Stepwise changes to a minibinder against a DUF1259 protein

Target, a DUF1259 domain-containing protein from Bacillota: MRDFCEICDEFAEILGADILSTDNDVCTVTFMRNIRAEILGRRTRSPLALSALFSFESPDRNGRTLNLGETVILQSEINDFISALRERGILVTALHNHWLFDNPRLMYIHFESIDRPLDFARKVAEALRVLRR

Starting minibinder, 90 residues: LRLRDVIKSFLLDLDEDGNIIIIVTILDQDANELAREIFDVSDLDADDLRNPRRRELLGFTVEIYATEDGFTVKVVDDDGRYMVVHFHVR

Predicted complex (target, then binder):
């Protein structure tokens, strides 16, 4: 039996991320993007503003999971990142901001798939290469 | 069109008069704009959830509700599938 914890560790490693939670059989991993930004004129280092998050859950009998991802993204990065995800069969679902008074403008993109979790992780890791770290 | 066929883009912003607006843009999977609607939400009341700002956009129903700290946007397709986005103003 493939151990959920072993898969979650590898998922995090592939994405260059830390495990945030394994509660409720959901592997959730995160990293902070290196973006210098202000909200209300104040420098932010908050994970609420600057995080990427990825998860997998709900395996079927073939080991495919529901995979979710989201990340803060700069407007100049959006089109290339959408293309990189789409080329790899990952559905892009939403794109929005959260903060009204930010500088630079911080956008948040959401994406999803049904796929083997480590295949999703590798595909996303490749797509992340288009983002300036 | 169904929700899974499009990217839903939401931008919380201020217009030139300082009114709070939400710009809803529907994009295809190549990020080409298919439709856009600008909602002035300055007059929405968080205490009156029965009367959201509501428009149809490319066959989707867009509803916007004021909340205590911002706004919630709900987009519904013809099949009744929906998504929700929450914004924070304060």
């Amino acid at each position: 039996m493939r151990d959920f914890c072993e898969i979650c560790d590898e998922f995090a490693e592939i994405l260059g991320a830390d495990i945030l939670s394994t509660d409720n059989d959901v592997c959730t991993v995160t990293f902070m993007r290196n973006i210098r930004a202000e909200i209300l004129g104040r420098r932010t280092r908050s994970p609420l503003a600057l995080s990427a998050l990825f998860s997998f859950e709900s395996p079927d009998r073939n080991g495919r999971t529901l995979n979710l991802g989201e990340t803060v993204i700069l407007q100049s990065e959006i089109n290339d990142f959408i293309s990189a995800l789409r080329e790899r069969g990952i559905l892009v679902t939403a794109l929005h901001n959260h903060w009204l008074f930010d500088n630079p403008r911080l956008m948040y993109i959401h994406f999803e798939s049904i796929d083997r979790p480590l295949d999703f992780a590798r595909k996303v890791a490749e797509a992340l290469r288009v983002l300036r770290r | 069109l169904r929700l899974r066929d499009v990217i839903k883009s939401f931008l919380l912003d201020l217009d030139e008069d300082g009114n709070i607006i939400i710009i809803v843009t529907i994009l295809d999977q190549d990020a080409n704009e298919l439709a856009r609607e600008i909602f002035d939400v300055s007059d929405l009341d968080a205490d009156d959830l029965r009367n959201p700002r509501r428009r149809e956009l490319l066959g989707f129903t867009v509803e916007i509700y004021a909340t205590e700290d911002g706004f919630t946007v709900k987009v519904v397709d013809d099949d009744g599938r929906y998504m929700v986005v929450h914004f924070h103003v304060r």

The site centres on a target strand, Leu91 to His96, and the loop after it. The binder's first strand lies alongside, with Lys8 and Phe10 making backbone hydrogen bonds to target Thr93, Leu95 and Asn97. Its seventh strand rests against target His96, and one of its loops reaches Arg86 on a target helix. All changes are in the binder, and every residue numbered above 90 is the target's. Structures and outcomes alike are computed, and none is measured in the lab.

Step 1 is K8D. Lys8 pairs its backbone with target Thr93 and Leu95, and its side chain hydrogen bonds to the Thr93 backbone. Predicted binding verdict for K8D: worsened. The variant cannot be placed reliably on the target. Aspartate is short and cannot donate lysine's hydrogen bond, which may be the cause. The starting design remains the parent sequence, on which the next change is made.

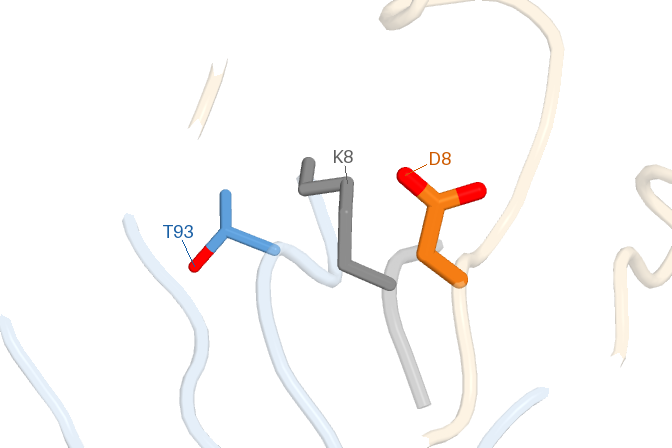
K8D beside target Thr93, with the old side chain in gray, the new one in orange and the target in blue. Throughout, dashed lines are the polar contacts of just the one model drawn; a bond that most other predictions lack is treated as absent in the text.

Step 2 is S9V. Ser9, in the first strand, only grazes target Leu95. Summary for S9V: a predicted improvement. Valine sits against Leu95, and elsewhere binder Ile20 and Val89 meet Leu100 and binder Met83 meets Ala94, while binder Leu14 leaves Phe101. A nonpolar, strand-favoring side chain probably suits the neighbouring leucine better than a hydroxyl does. S9V joins the parent sequence.

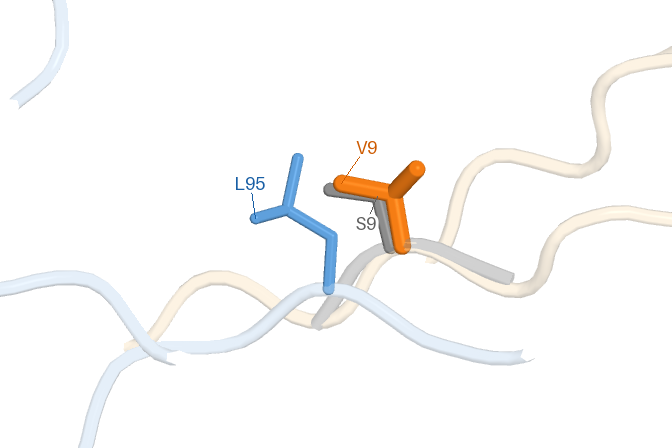
S9V beside target Leu95.

Step 3 is V9N/L57I. Val9 touches target Leu95, while Leu57, in the fourth strand, has no lasting target contact. V9N/L57I leaves a much weaker predicted binder. No dependable complex emerges. Putting a polar group back beside Leu95 is the likelier cause, though L57I may contribute. Neither change is kept.

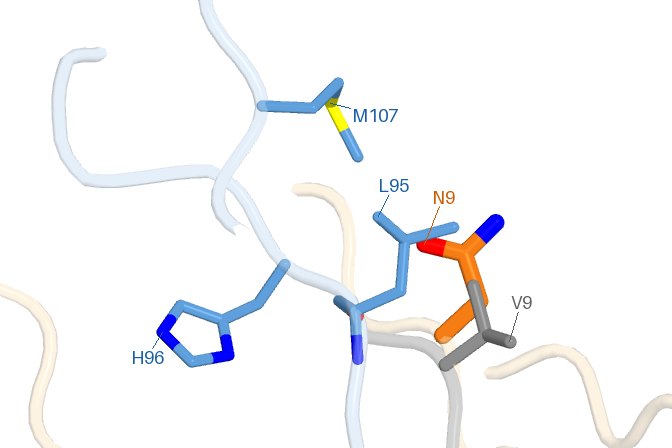
V9N with target Leu95, His96 and Met107.

Step 4 is L11Y/D13T, both in the first strand. Leu11 lies against target Asn97, Arg105 and Met107, and Asp13 forms a salt bridge with Arg105. With L11Y/D13T, affinity is expected to increase. Tyr11 keeps leucine's contacts and adds a hydrogen bond to Arg105, while Thr13 gives up the bridge and only brushes Leu100 and Arg105. Binder Gln29 also reaches Leu91. Tyrosine's ring and hydroxyl plausibly outweigh the lost bridge, but the two effects are not separated. Both changes enter the parent sequence.

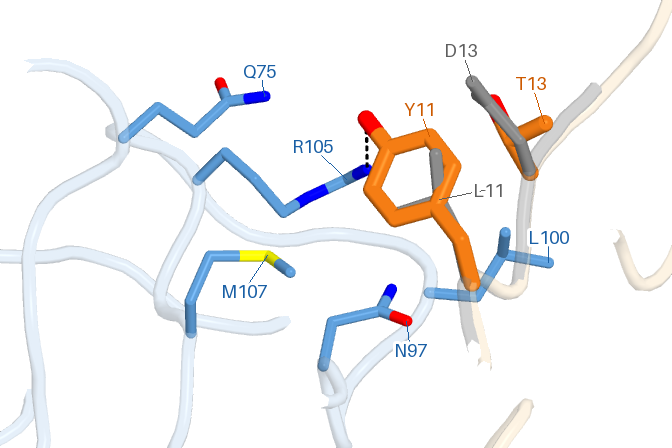
L11Y/D13T with target Asn97, Leu100, Arg105 and Met107.

Step 5 is T13D/V85I. Thr13 skims target Leu100 and Arg105, and Val85, in the seventh strand, rests on His96. Predicted binding verdict for T13D/V85I: worsened. Asp13 does not recover its salt bridge. Ile85 still meets His96, but binder Gln29 loses Leu91 and binder Met83 loses Ala94. An unpaired charge or the extra bulk could be responsible. The parent sequence stands.

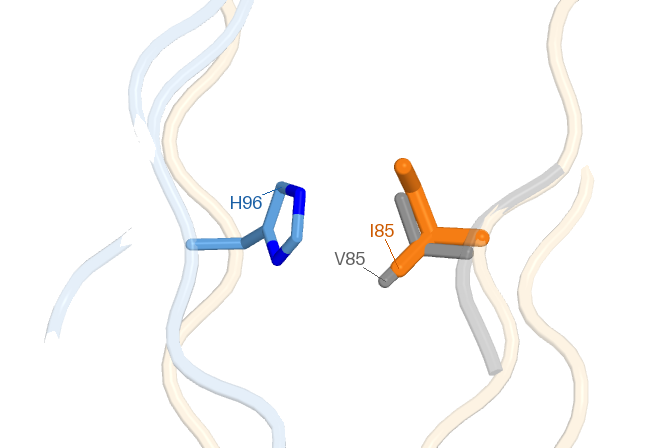
V85I beside target His96.

Step 6 is K8S/L12Q. The Lys8 side chain bonds to the backbone of target Thr93. Leu12 touches Leu100 and bonds through its own backbone to Asn97. Summary for K8S/L12Q: a large predicted setback. Both positions keep their backbone bonds, but Ser8 lacks the side-chain bond, and the Gln29 contact with Leu91 and the binder Phe87 contact with His98 disappear. Gln12 still reaches Leu100, probably a poor partner for its amide. Both changes are dropped.

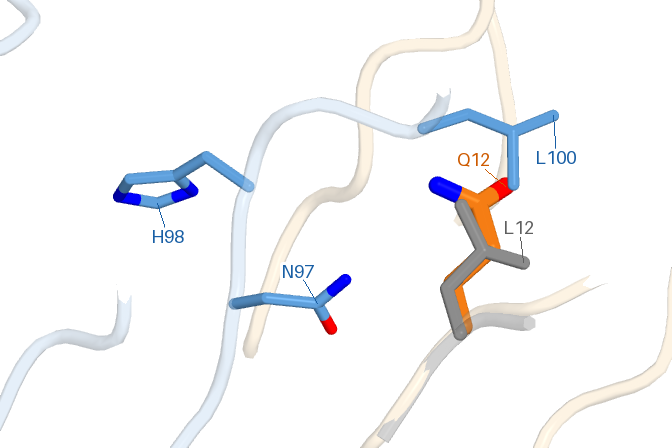
L12Q with target Asn97, His98 and Leu100.

Step 7 is L12Y/H88Y. Leu12 sits against target Leu100. His88, in the seventh strand, pairs its backbone with His98 and Leu100 and leans on His98 and Trp99. L12Y/H88Y leaves the binder far weaker in the prediction. Its placement becomes uncertain. Either larger ring might crowd the target loop where the binder's backbone needs to come close. The parent sequence is unchanged.

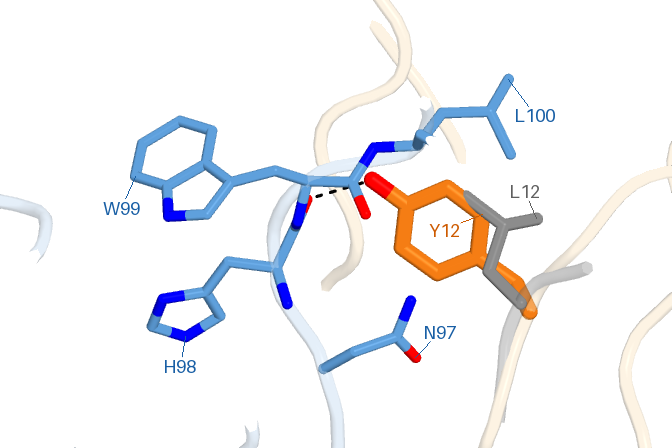
L12Y with target Asn97, His98, Trp99 and Leu100.

Step 8 is Q29I/V85R. Gln29, in a loop, touches target Leu91 and hydrogen bonds to target Arg86 and the Val92 backbone. Val85 contacts His96. In the event of Q29I/V85R, predicted affinity falls sharply. There is no trustworthy bound structure. Isoleucine has no side-chain hydrogen bonds to offer, and arginine brings length and charge beside His96, so either could be at fault. Neither is retained.

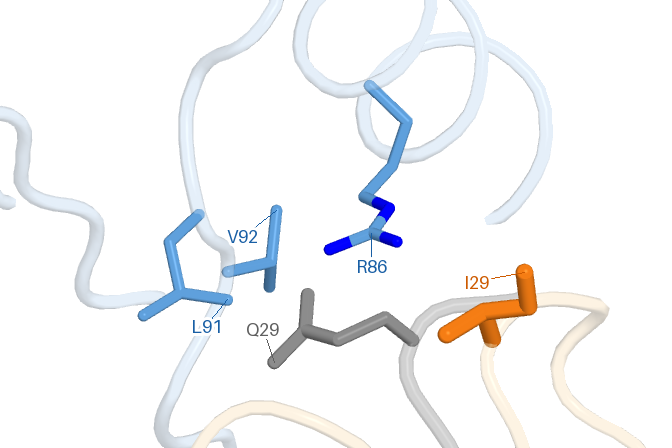
Q29I with target Arg86, Leu91 and Val92.

Step 9 is K8L/Y11F. The side chains of Lys8 and Tyr11 hydrogen bond to the target's Thr93 backbone and Arg105, respectively. Computed binding verdict for K8L/Y11F: greatly worsened. Strand pairing and ring packing survive, but both side-chain bonds vanish. Binder Met83 gains Thr93 as Gln29 loses Leu91. The result suggests that at least one of those polar bonds matters. The parent sequence stays.

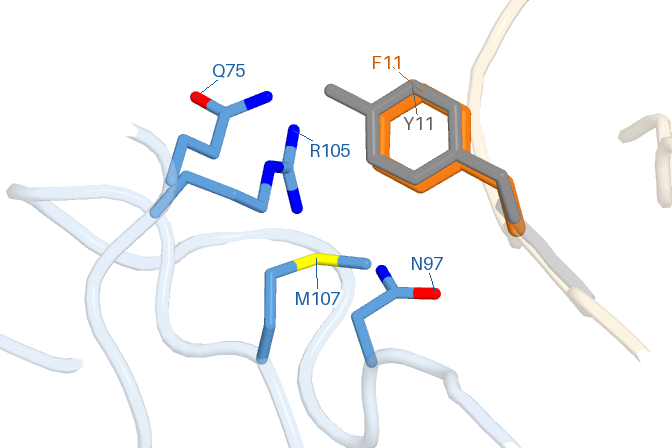
Y11F with target Gln75, Asn97, Arg105 and Met107.

Step 10 is Y11N/T13D. Tyr11 covers target Asn97, Arg105 and Met107, while Thr13 hardly reaches Leu100 and Arg105. Summary for Y11N/T13D: a major computed setback. The binder has no well-defined position on the target. Asparagine is probably too small to replace the ring, and Asp13, also present in step 5, may add to the cost. Both are discarded.

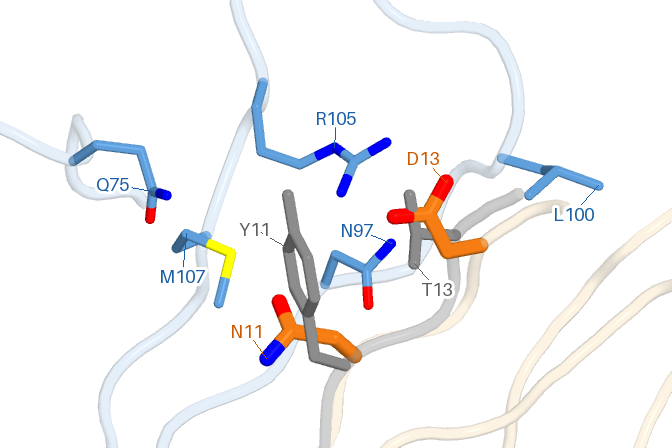
Y11N/T13D with target Asn97, Leu100, Arg105 and Met107.

Step 11 is F10Y/I20T. Phe10 pairs with the backbone of target Leu95 and Asn97 and touches His96. Ile20, in the second strand, contacts Leu100. F10Y/I20T leaves a weaker binder as modelled. Tyr10 reproduces phenylalanine's contacts, whereas Thr20 loses touch with the target. Reduced nonpolar cover over Leu100 is a plausible reason, though the new hydroxyl on the ring cannot be excluded. The parent sequence holds.

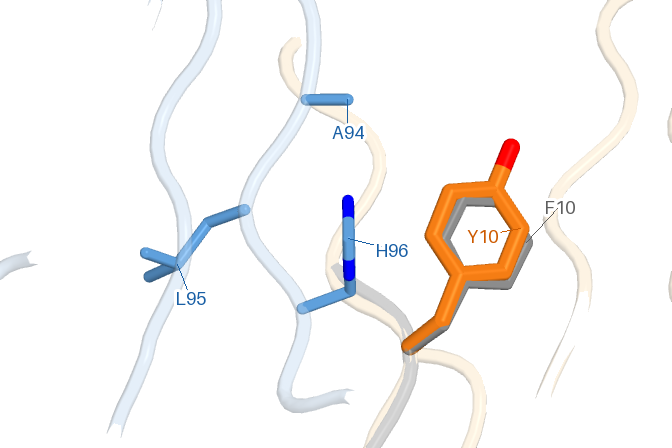
F10Y with target Ala94, Leu95 and His96.

Step 12 is D78P. Asp78 lies in a binder loop and makes no consistent target contact. With D78P, affinity is expected to stay about the same. Pro78 is also clear of the interface, and the loop seems to tolerate its stiffer backbone. The change is not carried forward.

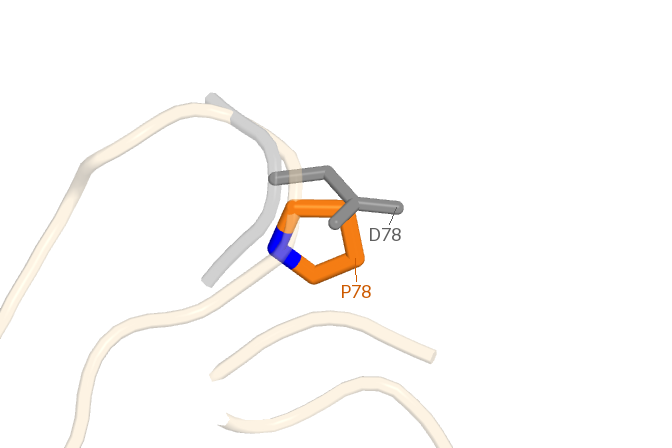
D78P, with no target residue near enough to draw.

Step 13 is Y11H/F87L. Tyr11 lies over target Asn97, Arg105 and Met107 and bonds to Arg105. Phe87, in the seventh strand, rests on Asn97 and His98. Predicted binding verdict for Y11H/F87L: worsened. His11 keeps the hydrogen bond but loses the packing, and Leu87 shifts to His96. Binder Gln29 gains a bond to target Arg86 but leaves Leu91, and Met83 leaves Ala94. The smaller side chains probably cover the target loop less well. Neither is kept.

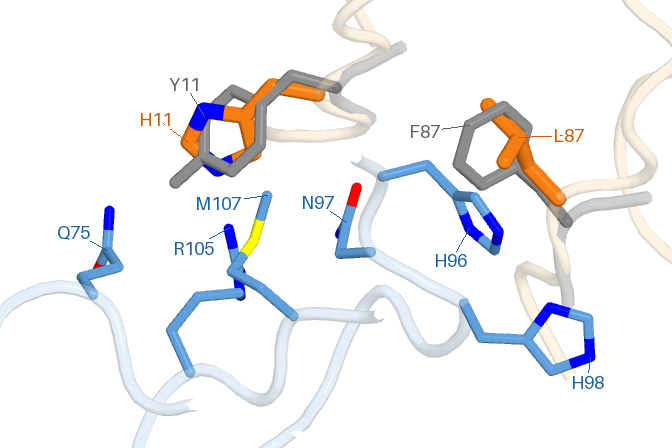
Y11H/F87L with target His96, Asn97, His98, Arg105 and Met107.

Step 14 is A31G/R81N. Neither Ala31, in a loop, nor Arg81, in the seventh strand, stays in contact with the target. Summary for A31G/R81N: a predicted improvement. The new residues make no lasting contact either, and binder Gln29 loses Leu91, so the contacts do not explain the gain. Both changes join the parent sequence.

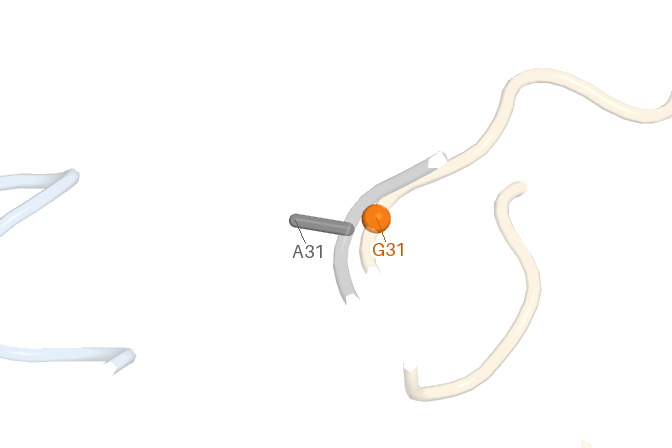
A31G, with no target residue near enough to draw.

Step 15 is V9S/Y11F. Val9 rests on target Leu95, and the Tyr11 hydroxyl bonds to Arg105. V9S/Y11F leaves a much weaker predicted binder. Ser9 scarcely reaches Leu95, and Phe11 keeps the ring contacts without the hydrogen bond. Step 2 already favors valine over serine, and the missing hydroxyl may deepen the loss. The parent sequence is unchanged.

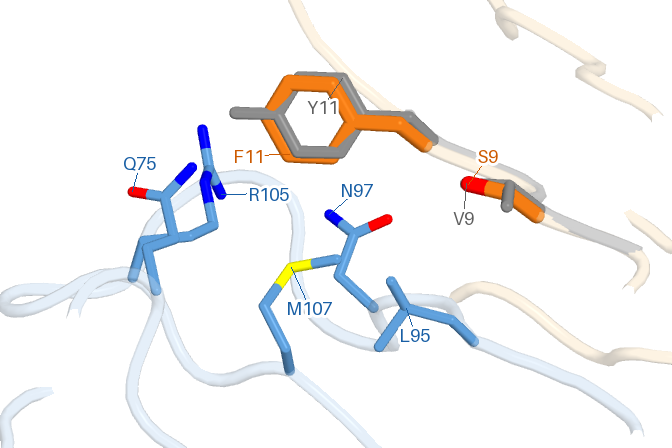
V9S/Y11F with target Leu95, Asn97, Arg105 and Met107.

Step 16 is Y11R/V89R. Tyr11 engages target Asn97, Arg105 and Met107, and Val89, near the binder's C-terminus, touches Leu100. In the event of Y11R/V89R, affinity is expected to drop steeply. No reliable arrangement of the chains is found. Arg11 could be repelled by Arg105, and Arg89 would put a charge against a nonpolar leucine. Both are dropped.

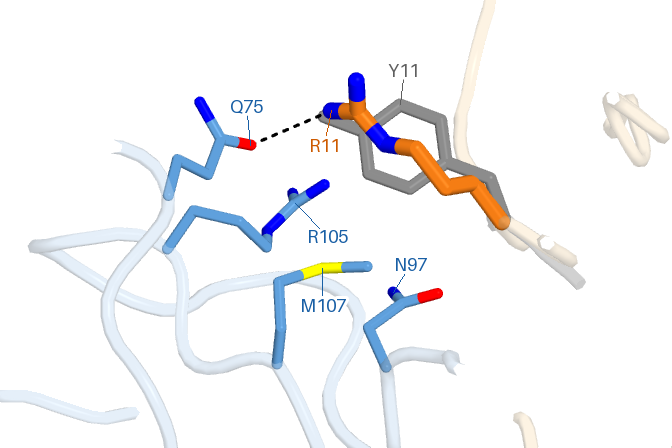
Y11R with target Gln75, Asn97, Arg105 and Met107.

Step 17 is L14M/V85Q. Leu14, in the first strand, contacts target Leu100, and Val85 contacts His96. Modelled binding verdict for L14M/V85Q: greatly worsened. Met14 adds Phe101, and Gln85 adds hydrogen bonds to His96 and His98, while binder Phe87 gains His96. However, the backbone bonds from binder Phe10 to Asn97 and binder His86 to His98 are lost, as is the Met83 contact with Ala94. The new contacts may come at the expense of how the strands sit. The parent sequence stands.

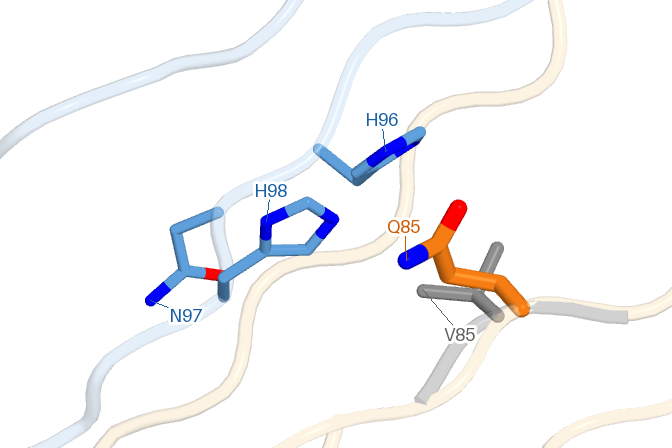
V85Q with target His96, Asn97 and His98.

Step 18 is I7Q. Ile7, in the first strand, lies against target Val92. Summary for I7Q: a large predicted setback. Gln7 still touches Val92, but binder Gln29 loses its bond to the Val92 backbone and Met83 loses Ala94. A polar amide is probably costly to bury on this nonpolar patch. The change is discarded.

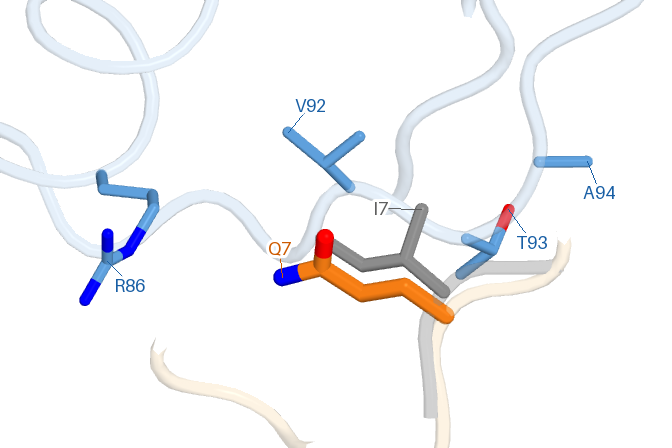
I7Q with target Arg86, Val92, Thr93 and Ala94.

Step 19 is I7L/V75I. Ile7 touches target Val92, while binder Val75, in the sixth strand, has no regular target contact. I7L/V75I leaves a stronger predicted binder. Leu7 spreads across Val92, Thr93 and Ala94, and Ile75 stays off the interface. Binder Phe10 loses its His96 contact and Asn97 bond, and Gln29 its Val92 bond, so losing those bonds is unlikely by itself to explain steps 17 and 18. Leucine's shape may fit the target strand better, although Ile75 could help within the binder. Both changes are kept.

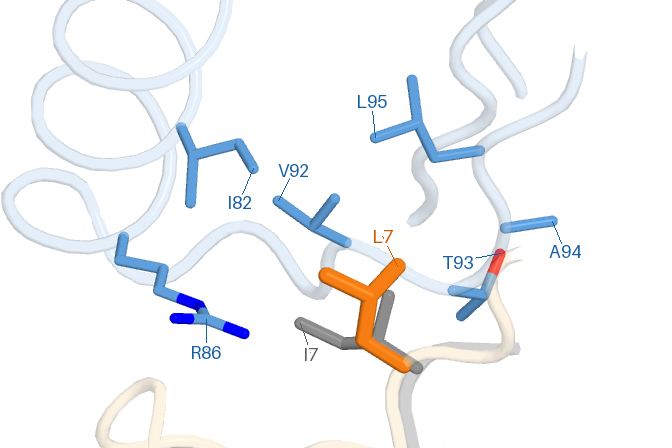
I7L with target Ile82, Arg86, Val92, Thr93, Ala94 and Leu95.

The best design overall carries I7L/S9V/L11Y/D13T/A31G/V75I/R81N. It is predicted to bind far better than the starting design, and its interface is modelled with confidence.

Final sequence: LRLRDVLKVFYLTLDEDGNIIIIVTILDQDGNELAREIFDVSDLDADDLRNPRRRELLGFTVEIYATEDGFTVKIVDDDGNYMVVHFHVR

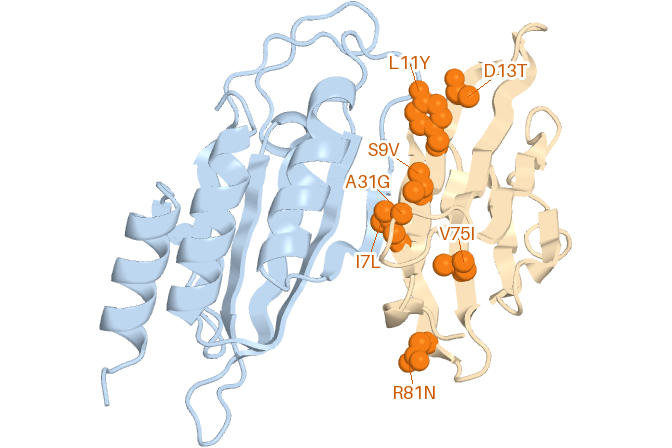
The whole final complex, with the target in pale blue, the binder in pale orange and the side chains that differ from the start as orange spheres.

The predictions favor a binder that holds this target through backbone hydrogen bonds from two strands: positions 8, 10 and 12 to target Thr93, Leu95 and Asn97, and positions 86 and 88 to target His98 and Leu100. Single changes give the clearest side-chain preferences, namely an aliphatic residue at 7 against Val92, lysine at 8 reaching the Thr93 backbone, and valine at 9 against Leu95. Paired changes point to tyrosine at 11, the only residue tried there that is seen both to pack against Arg105 and to hydrogen bond to it. More tentatively, they favor valine at 85 against His96, phenylalanine at 87 over Asn97 and His98, and nonpolar side chains at 12, 14, 20 and 89 around Leu100.

The predictions disfavor polar or charged replacements at those aliphatic positions, aspartate at 8, giving up tyrosine's ring or hydroxyl at 11, and tyrosines together at 12 and 88. A salt bridge from position 13 to target Arg105 appears dispensable, and added hydrogen bonds are not in themselves a sign of stronger predicted binding.